User: The target is a MarR family winged helix-turn-helix transcriptional regulator from Micropruina sp.

Target sequence: MTEQPRNEPRWLSDEQLHDWQSLVTLLMLLPPALDAQLRRDSGLNSFEYHVLARLGDRPDGALGMGELAAYTQGSPSRLSHAVGRLERAGWIERRSGEARCVNAHITPAGRRKLVETAPAHVREVRRLVIDALTPEQLRDLGVAARLVTEKLAPARTADVPTVGGCTEP

Starting minibinder: MIKLTAEEKAELYENYGENLEKNEEAYWGFVDEIAEIAEKRGLSEDEIDELFDYSKKELKELIKKKKQ

Folding the sequences together gives this model.
């Protein structure tokens, strides 16, 4: 005999559950598949490749370590380990900037590694994801991913000290 | 539990403790040392995260006590 309603969450609708389950399946299958391709074809893991690619897309080839940490889903230690490996390979350099900010810079050797790696990786990304979608579906997926990512990313940069505008408001 | 040894903790405090929350170079230097320790121990990715979170918490506590 219960006099009060149960304190339950706002359960997903059948439709929401179906879509959520599809997303979970994608998140479980896609990263290992891309990681396997990168390891096989380049010796990089997926995160290392992502770091190089993001730096390579920058006009100055550089990003703040705090900004890179925001895009990891792991700890700063995981980022440091990856960057350290890339530095030992000669593909990235870390440099201190003003106010003791730390920036990662892709080197010329890192750009050559990225150019060498990208064709096979892009073919796999097209095969698994891009060519399976219409342009509208891809755009909607990208918008949704950015919205969800915004809910996740701010927590990671809260730990990184900022002095003299290393991280912009 | 995955933790720094007392010797590791003392060394990290000496090298980074006062500056850990004040400048990014010290922060990333501390992070680099944790990653190196984790590599030497053969830790998994989850164990690296655990070591980092716990070590950061411990060093913040040591900094707090030393200021008293």
């Amino acid at each position: 005999m219960t006099e009060q309603p149960r304190n339950e969450p706002r359960w997903l609708s059948d439709e929401q559950l179906h879509d959520w389950q599809s997303l979970v399946t994608l998140l479980m299958l896609l990263p290992p598949a891309l990681d396997a391709q990168l390891r096989r074809d380049s010796g990089l893991n997926s995160f290392e490749y992502h770091v190089l690619a993001r730096l390579g897309d920058r006009p100055d080839g550089a990003l703040g370590m705090g900004e890179l940490a925001a895009y990891t889903q792991g700890s700063p230690s995981r980022l440091s380990h990856a960057v350290g490996r890339l530095e030992r390979a000669g593909w990235i350099e870390r440099r201190s900037g003003e106010a003791r900010c730390v920036n990662a810079h892709i080197t010329p050797a890192g750009r050559r590694k990225l150019v060498e790696t990208a064709p096979a990786h892009v073919r796999e990304v097209r095969r698994l994801v891009i060519d399976a979608l219409t342009p509208e579906q891809l755009r909607d997926l990208g918008v949704a991913a950015r919205l969800v990512t915004e809910k996740l990313a701010p927590a990671r940069t809260a730990d990184v000290p900022t002095v003299g505008g290393c991280t912009e408001p | 539990m995955i933790k720094l040894t007392a010797e590791e903790k003392a060394e990290l405090y000496e090298n980074y403790g006062e500056n850990l929350e004040k400048n990014e170079e010290a922060y990333w230097g501390f992070v680099d040392e944790i990653a190196e320790i984790a590599e030497k121990r053969g830790l998994s990715e989850d164990e690296i995260d655990e070591l980092f979170d716990y070590s950061k918490k411990e060093l913040k506590e040591l900094i707090k006590k030393k200021k008293q």

Model: Every structure and change in binding discussed here is a computed prediction, not a measurement.

User: Label the K22I/E25L design as gain, loss or neutral for binding.

Model: A predicted loss, so the starting design remains the parent. Binder loop residue Lys22 and helix 2 residue Glu25 both become hydrophobic. Neither design docks reliably, so contacts cannot explain the decline.

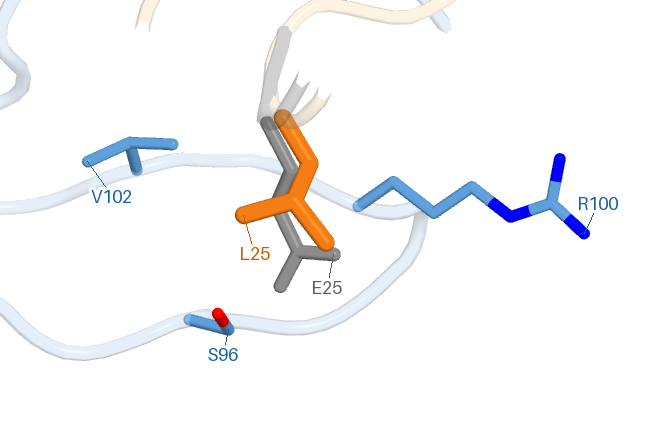
E25L is shown with the old side chain in gray, the new in orange, and target Ser96, Arg100 and Val102 in blue. Dashes in these pictures mark polar contacts in a single prediction; the text counts only contacts that most of the models share.

User: What would you expect from I48L?

Model: Expect stronger binding, probably, making this the parent. The binder now takes a defined position, with Leu48 in helix 3 against target Ser77, Arg78 and His81. Leucine branches farther from the backbone than isoleucine, which may fit this helical surface better.

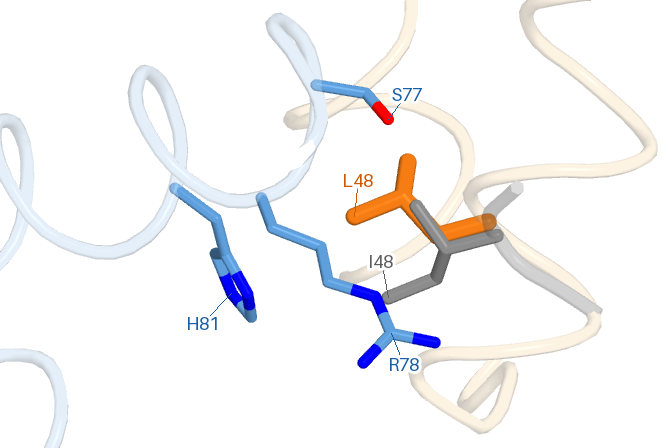
I48L is shown with target Ser77, Arg78 and His81.

User: If we introduce D49Q, should the binder improve?

Model: No, expect a steep decline. In helix 3, binder Asp49 hydrogen-bonds to target Ser75 and Ser77 and forms a salt bridge with Arg78. With neutral glutamine, docking becomes uncertain, suggesting that this particular parent depends on those interactions.

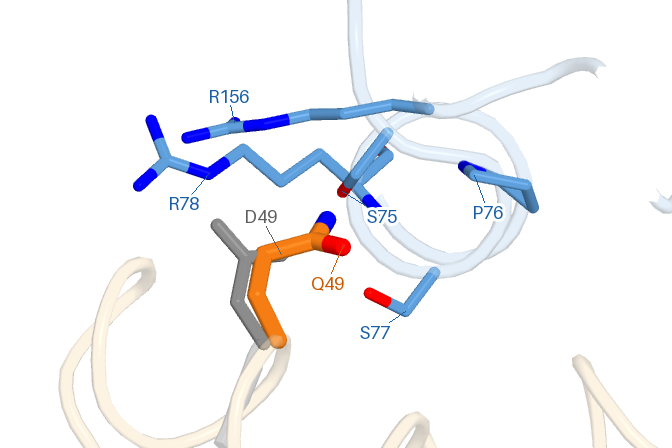
D49Q is overlaid on the parent's pose near target Ser75, Ser77 and Arg78.

User: Suppose we introduce E25K. What happens to binding?

Model: It is predicted to weaken. Binder Glu25 hydrogen-bonds to target Ser96, pairs backbones with Arg100 and touches Val102. Lysine keeps only the Val102 contact, and binder Glu24 loses target Cys101. A positive charge may be unwelcome beside Arg100.

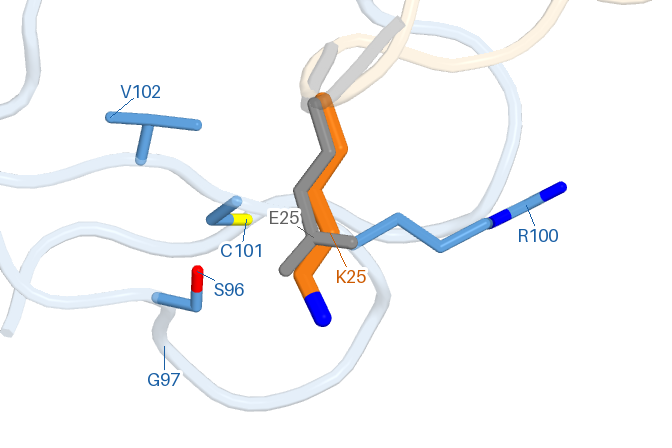
E25K is shown with target Ser96, Arg100 and Val102.

User: Is E24D/W28F a gain, a loss or neutral?

Model: A large predicted loss. In the parent's helix 2, Glu24 touches target Cys101 and Cys166 and hydrogen-bonds to the Val102 backbone, while Trp28 rests against target Met65, Pro76 and Val102. Shrinking both leaves no dependable binding arrangement, and either mutation could be responsible.

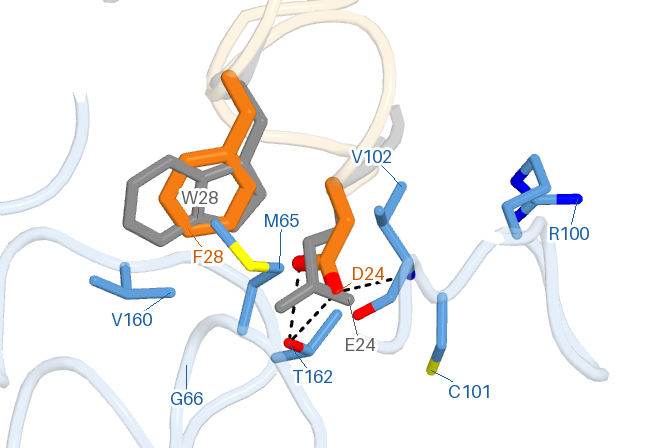
E24D/W28F is shown with target Met65, Cys101 and Val102.

User: What should we expect with E45Y?

Model: Expect much weaker binding. Binder Glu45 in helix 3 lies against target Arg78, and with tyrosine the complex is poorly defined. A bulky neutral ring probably suits this basic region less than a flexible acid does.

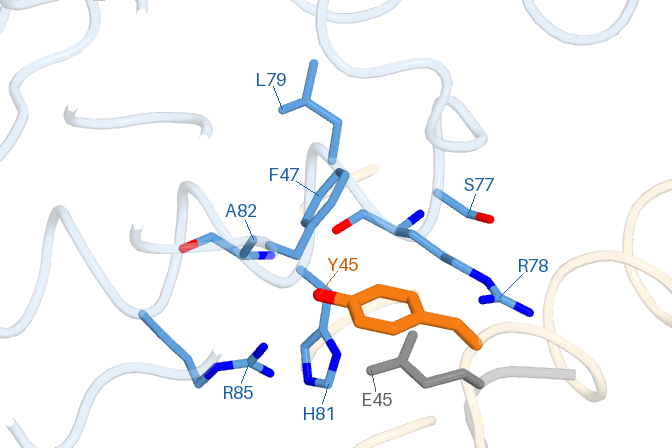
E45Y is overlaid on the parent's pose near target Arg78, His81 and Arg85.

User: Would E45I improve the binder?

Model: No, expect a large decline. Isoleucine replaces the acid beside target Arg78, and docking is again unreliable. Since aromatic and aliphatic replacements both fare badly, glutamate's charge or polarity seems to matter.

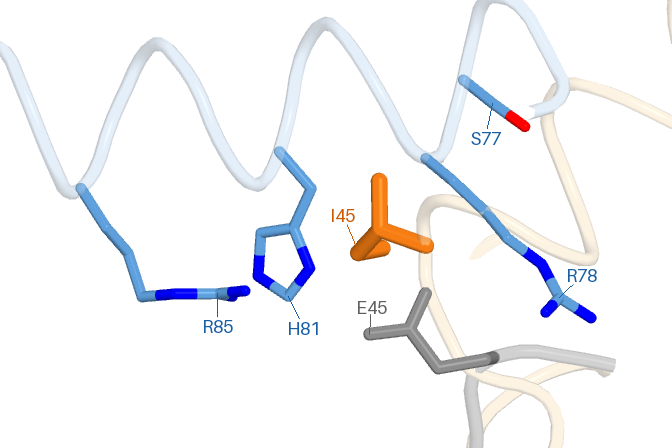
E45I is overlaid on the parent's pose near target Arg78 and His81.

User: What happens to binding with E25N?

Model: It is expected to weaken. Binder Asn25 hydrogen-bonds to the target's Arg100 backbone but lacks glutamate's contacts with Ser96 and Val102. Lysine also loses Ser96, so reaching that serine may be what makes glutamate useful.

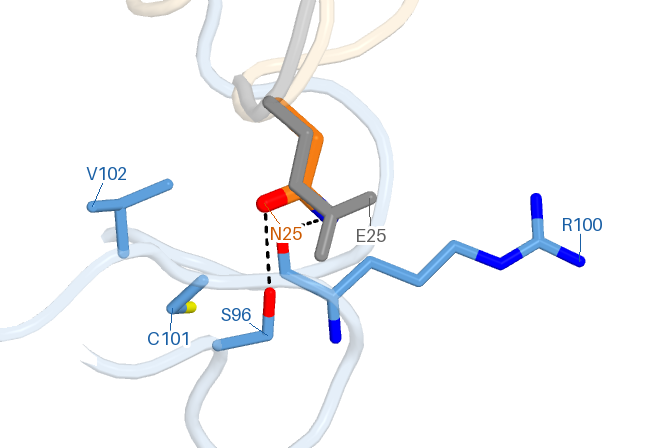
E25N is shown with target Ser96, Arg100 and Val102.

User: How would you label E24D/F52Y: gain, loss or neutral?

Model: A large predicted gain, and both mutations enter the parent. Binder Asp24 keeps glutamate's contacts with target Cys101, Cys166 and the Val102 backbone. In helix 3, Tyr52 covers target Pro76 and Ser77, as phenylalanine does. Binder Tyr27 trades target Pro76, Asp159 and Val160 for Val163.

These contacts do not readily explain the gain, and neither mutation can take sole credit. Still, Asp24 is acceptable here, which casts suspicion on W28F in the earlier pair.

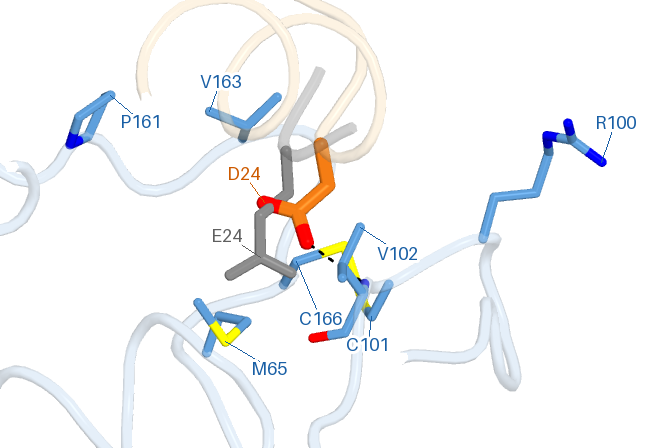
E24D is shown with target Cys101, Val102 and Cys166.

User: What would you expect from K22D/W28D?

Model: Expect far weaker binding. Binder Lys22 only grazes target Val163 and Gly164, whereas Trp28 covers target Met65, Pro76 and Val102. The new design has no convincing placement. Putting a charge against that hydrophobic patch is the likelier cause, though the mutations are not separated.

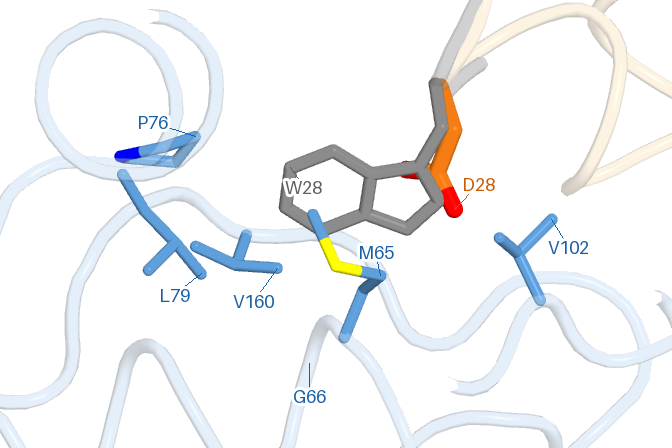
W28D is overlaid on the parent's pose near target Met65, Pro76 and Val102.

User: Should we expect N23D to improve binding?

Model: No, expect no meaningful change, and the parent keeps Asn23. This loop residue brushes target Val163, while aspartate forms a salt bridge with target Arg100. The cost of pulling both charges away from water may cancel the benefit.

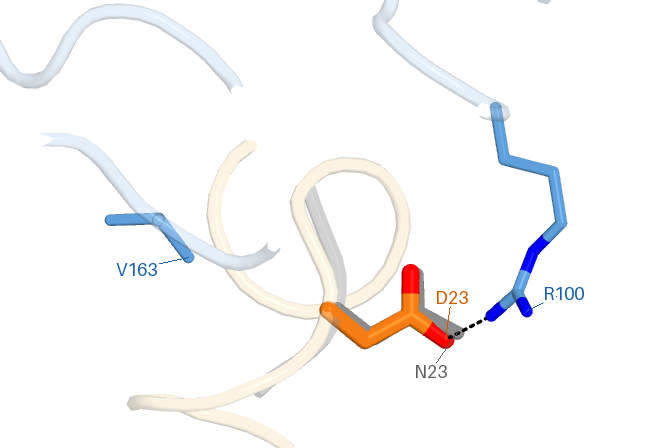
N23D is shown with target Arg100 and Val163.

User: Suppose A35V is introduced. How does binding respond?

Model: It is predicted to improve, and this design becomes the parent. In helix 2, binder Ala35 touches target His81, while valine also reaches Ser80, plausibly filling spare room. Binder Glu39 gains a hydrogen bond to His81, although Glu45 and Leu48 no longer lie against target Arg78.

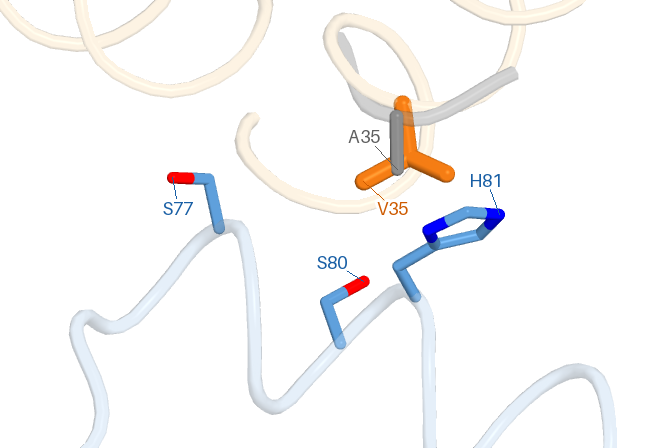
A35V is shown with target Ser80 and His81.

User: Label D24K/V35L as gain, loss or neutral.

Model: A large predicted loss. The mutations reverse the binder's charge beside target Cys101 and Val102 and add bulk against Ser80 and His81, leaving the docking unresolved. Lysine may forfeit the bond to the Val102 backbone, leucine may crowd the target helix, or both.

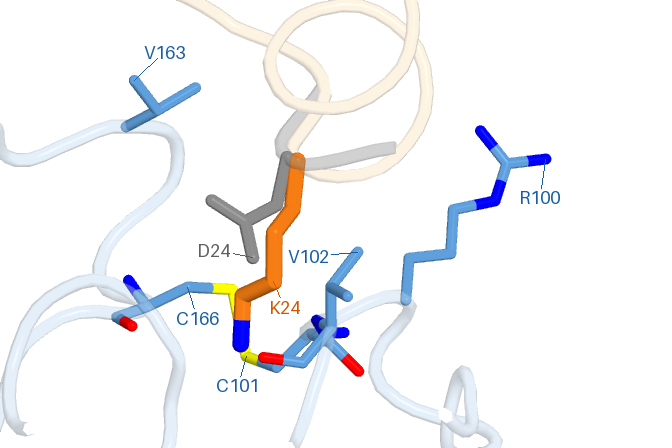
D24K is overlaid on the parent's pose near target Arg100, Cys101 and Val102.

User: What would you expect if W28D/L48F were applied?

Model: Expect much weaker binding. The binder loses its ring against target Met65, Pro76 and Val102, gains one where Leu48 meets target Ser77 and His81, and no longer settles reliably. Both designs containing W28D fare badly, but neither isolates it, so the effect of L48F is unknown.

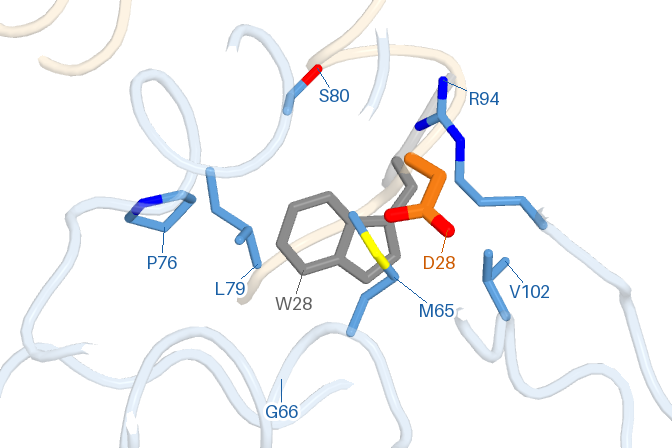
W28D is overlaid on the parent's pose near target Met65, Pro76 and Leu79.

User: If we introduce Y52K, should binding improve?

Model: No, expect a sharp decline. Binder Tyr52 lies against target Pro76 and Ser77, whereas lysine only skims Ser77, probably because it lacks a broad ring. Binder Val31, Glu45 and Asp46 also lose contacts with target Ser77, His81 and Arg78, respectively. A new salt bridge from Glu45 to Arg78 does not appear to compensate.

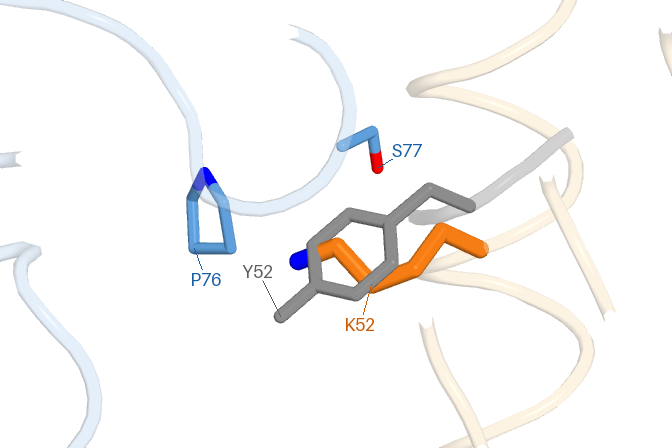
Y52K is shown with target Pro76 and Ser77.

User: What would N23V/Y27N do to binding?

Model: It is predicted to weaken greatly. Binder Asn23 grazes target Arg100 and Val163, and valine grazes only Arg100. In helix 2, Tyr27 lightly touches target Pro76 and Val163, while asparagine makes no lasting contact. Binder Glu25 loses its packing against target Ser96, and Trp28 gains target Leu79. These modest shifts leave the size of the loss unexplained.

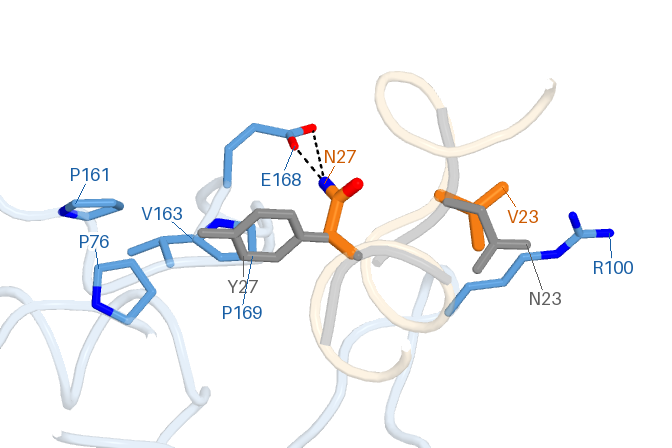
N23V/Y27N is shown with target Pro76, Arg100 and Val163.

User: Is L20W/E45F a gain, a loss or neutral?

Model: A large predicted loss. Binder Leu20 in helix 1 scarcely reaches target Val163, while Glu45 hydrogen-bonds to target His81. With both aromatic, the complex is ill defined. Phenylalanine cannot make that bond, and the result fits the other Glu45 replacements, though L20W may contribute.

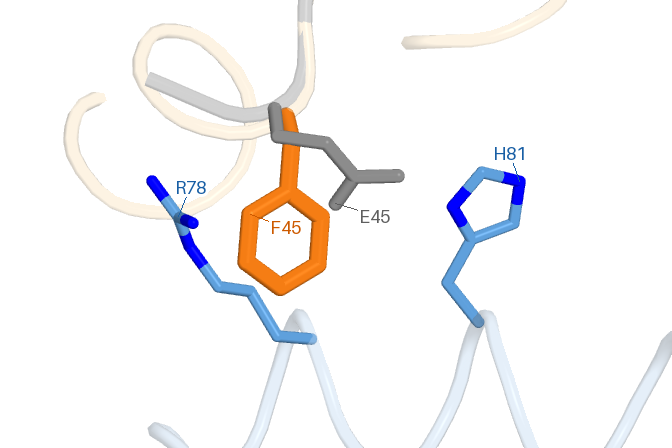
E45F is overlaid on the parent's pose near target Arg78 and His81.

User: What would you expect from D49Q on the current parent?

Model: Expect roughly unchanged binding, so Asp49 stays. Binder Gln49 keeps the hydrogen bonds to target Ser75 and Ser77, although both this position and binder Asp46 lose their salt bridges to target Arg78. The same mutation is very costly in the earlier parent, so the mutations adopted since may make this charge dispensable.

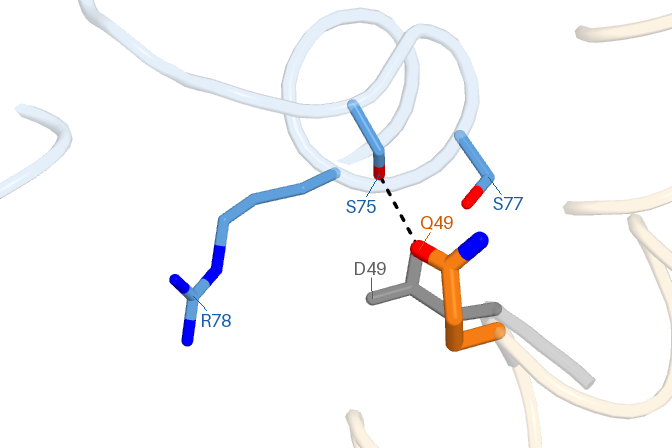
D49Q is shown with target Ser75, Ser77 and Arg78.

User: Should D32E improve the binder?

Model: No, expect little change, and the parent keeps Asp32. This helix 2 residue hydrogen-bonds to target Ser80 and forms a salt bridge with Arg94. The longer glutamate keeps the bridge and exchanges the serine bond for packing against Arg94, apparently an even trade.

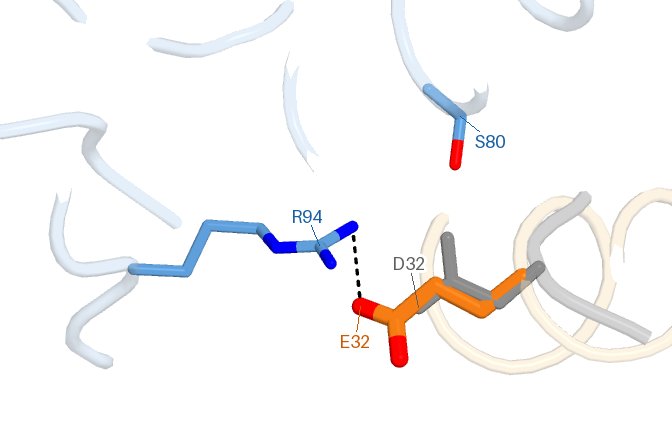
D32E is shown with target Ser80 and Arg94.

User: Which design is best overall?

Model: The one carrying E24D/A35V/I48L/F52Y, which has a well-defined modelled interface and is predicted to bind far better than the start.

Final sequence: MIKLTAEEKAELYENYGENLEKNDEAYWGFVDEIVEIAEKRGLSEDELDELYDYSKKELKELIKKKKQ

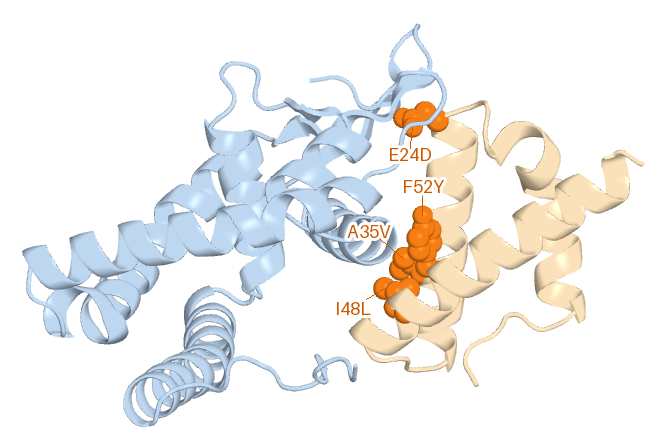
The final complex shows the target in pale blue and the binder in pale orange, with the E24D/A35V/I48L/F52Y side chains as orange spheres.

User: What does this target want from a binder?

Model: The predictions favor closely fitting, largely hydrophobic side chains on binder helices 2 and 3. Trp28 covers target Met65, Pro76 and Val102, while compact Val31 and Val35, Leu48 and aromatic Tyr52 line the target helix from Pro76 to His81.

Around these, they favor acids that can hydrogen-bond. Binder Asp24 meets the target's Val102 backbone, Glu25 reaches Ser96, and Glu45 meets His81. Binder Asp32 and Glu39 pair with target Arg94 and Arg88, and Asp46 and Asp49 with Arg78. In the final design, position 32 accepts either acid, and position 49 tolerates a glutamine that keeps the serine bonds.

The predictions argue against hydrophobic residues at binder position 45, lysine or asparagine at 25, and lysine at 52. Replacing Trp28 also looks risky, though that evidence comes only from paired mutations.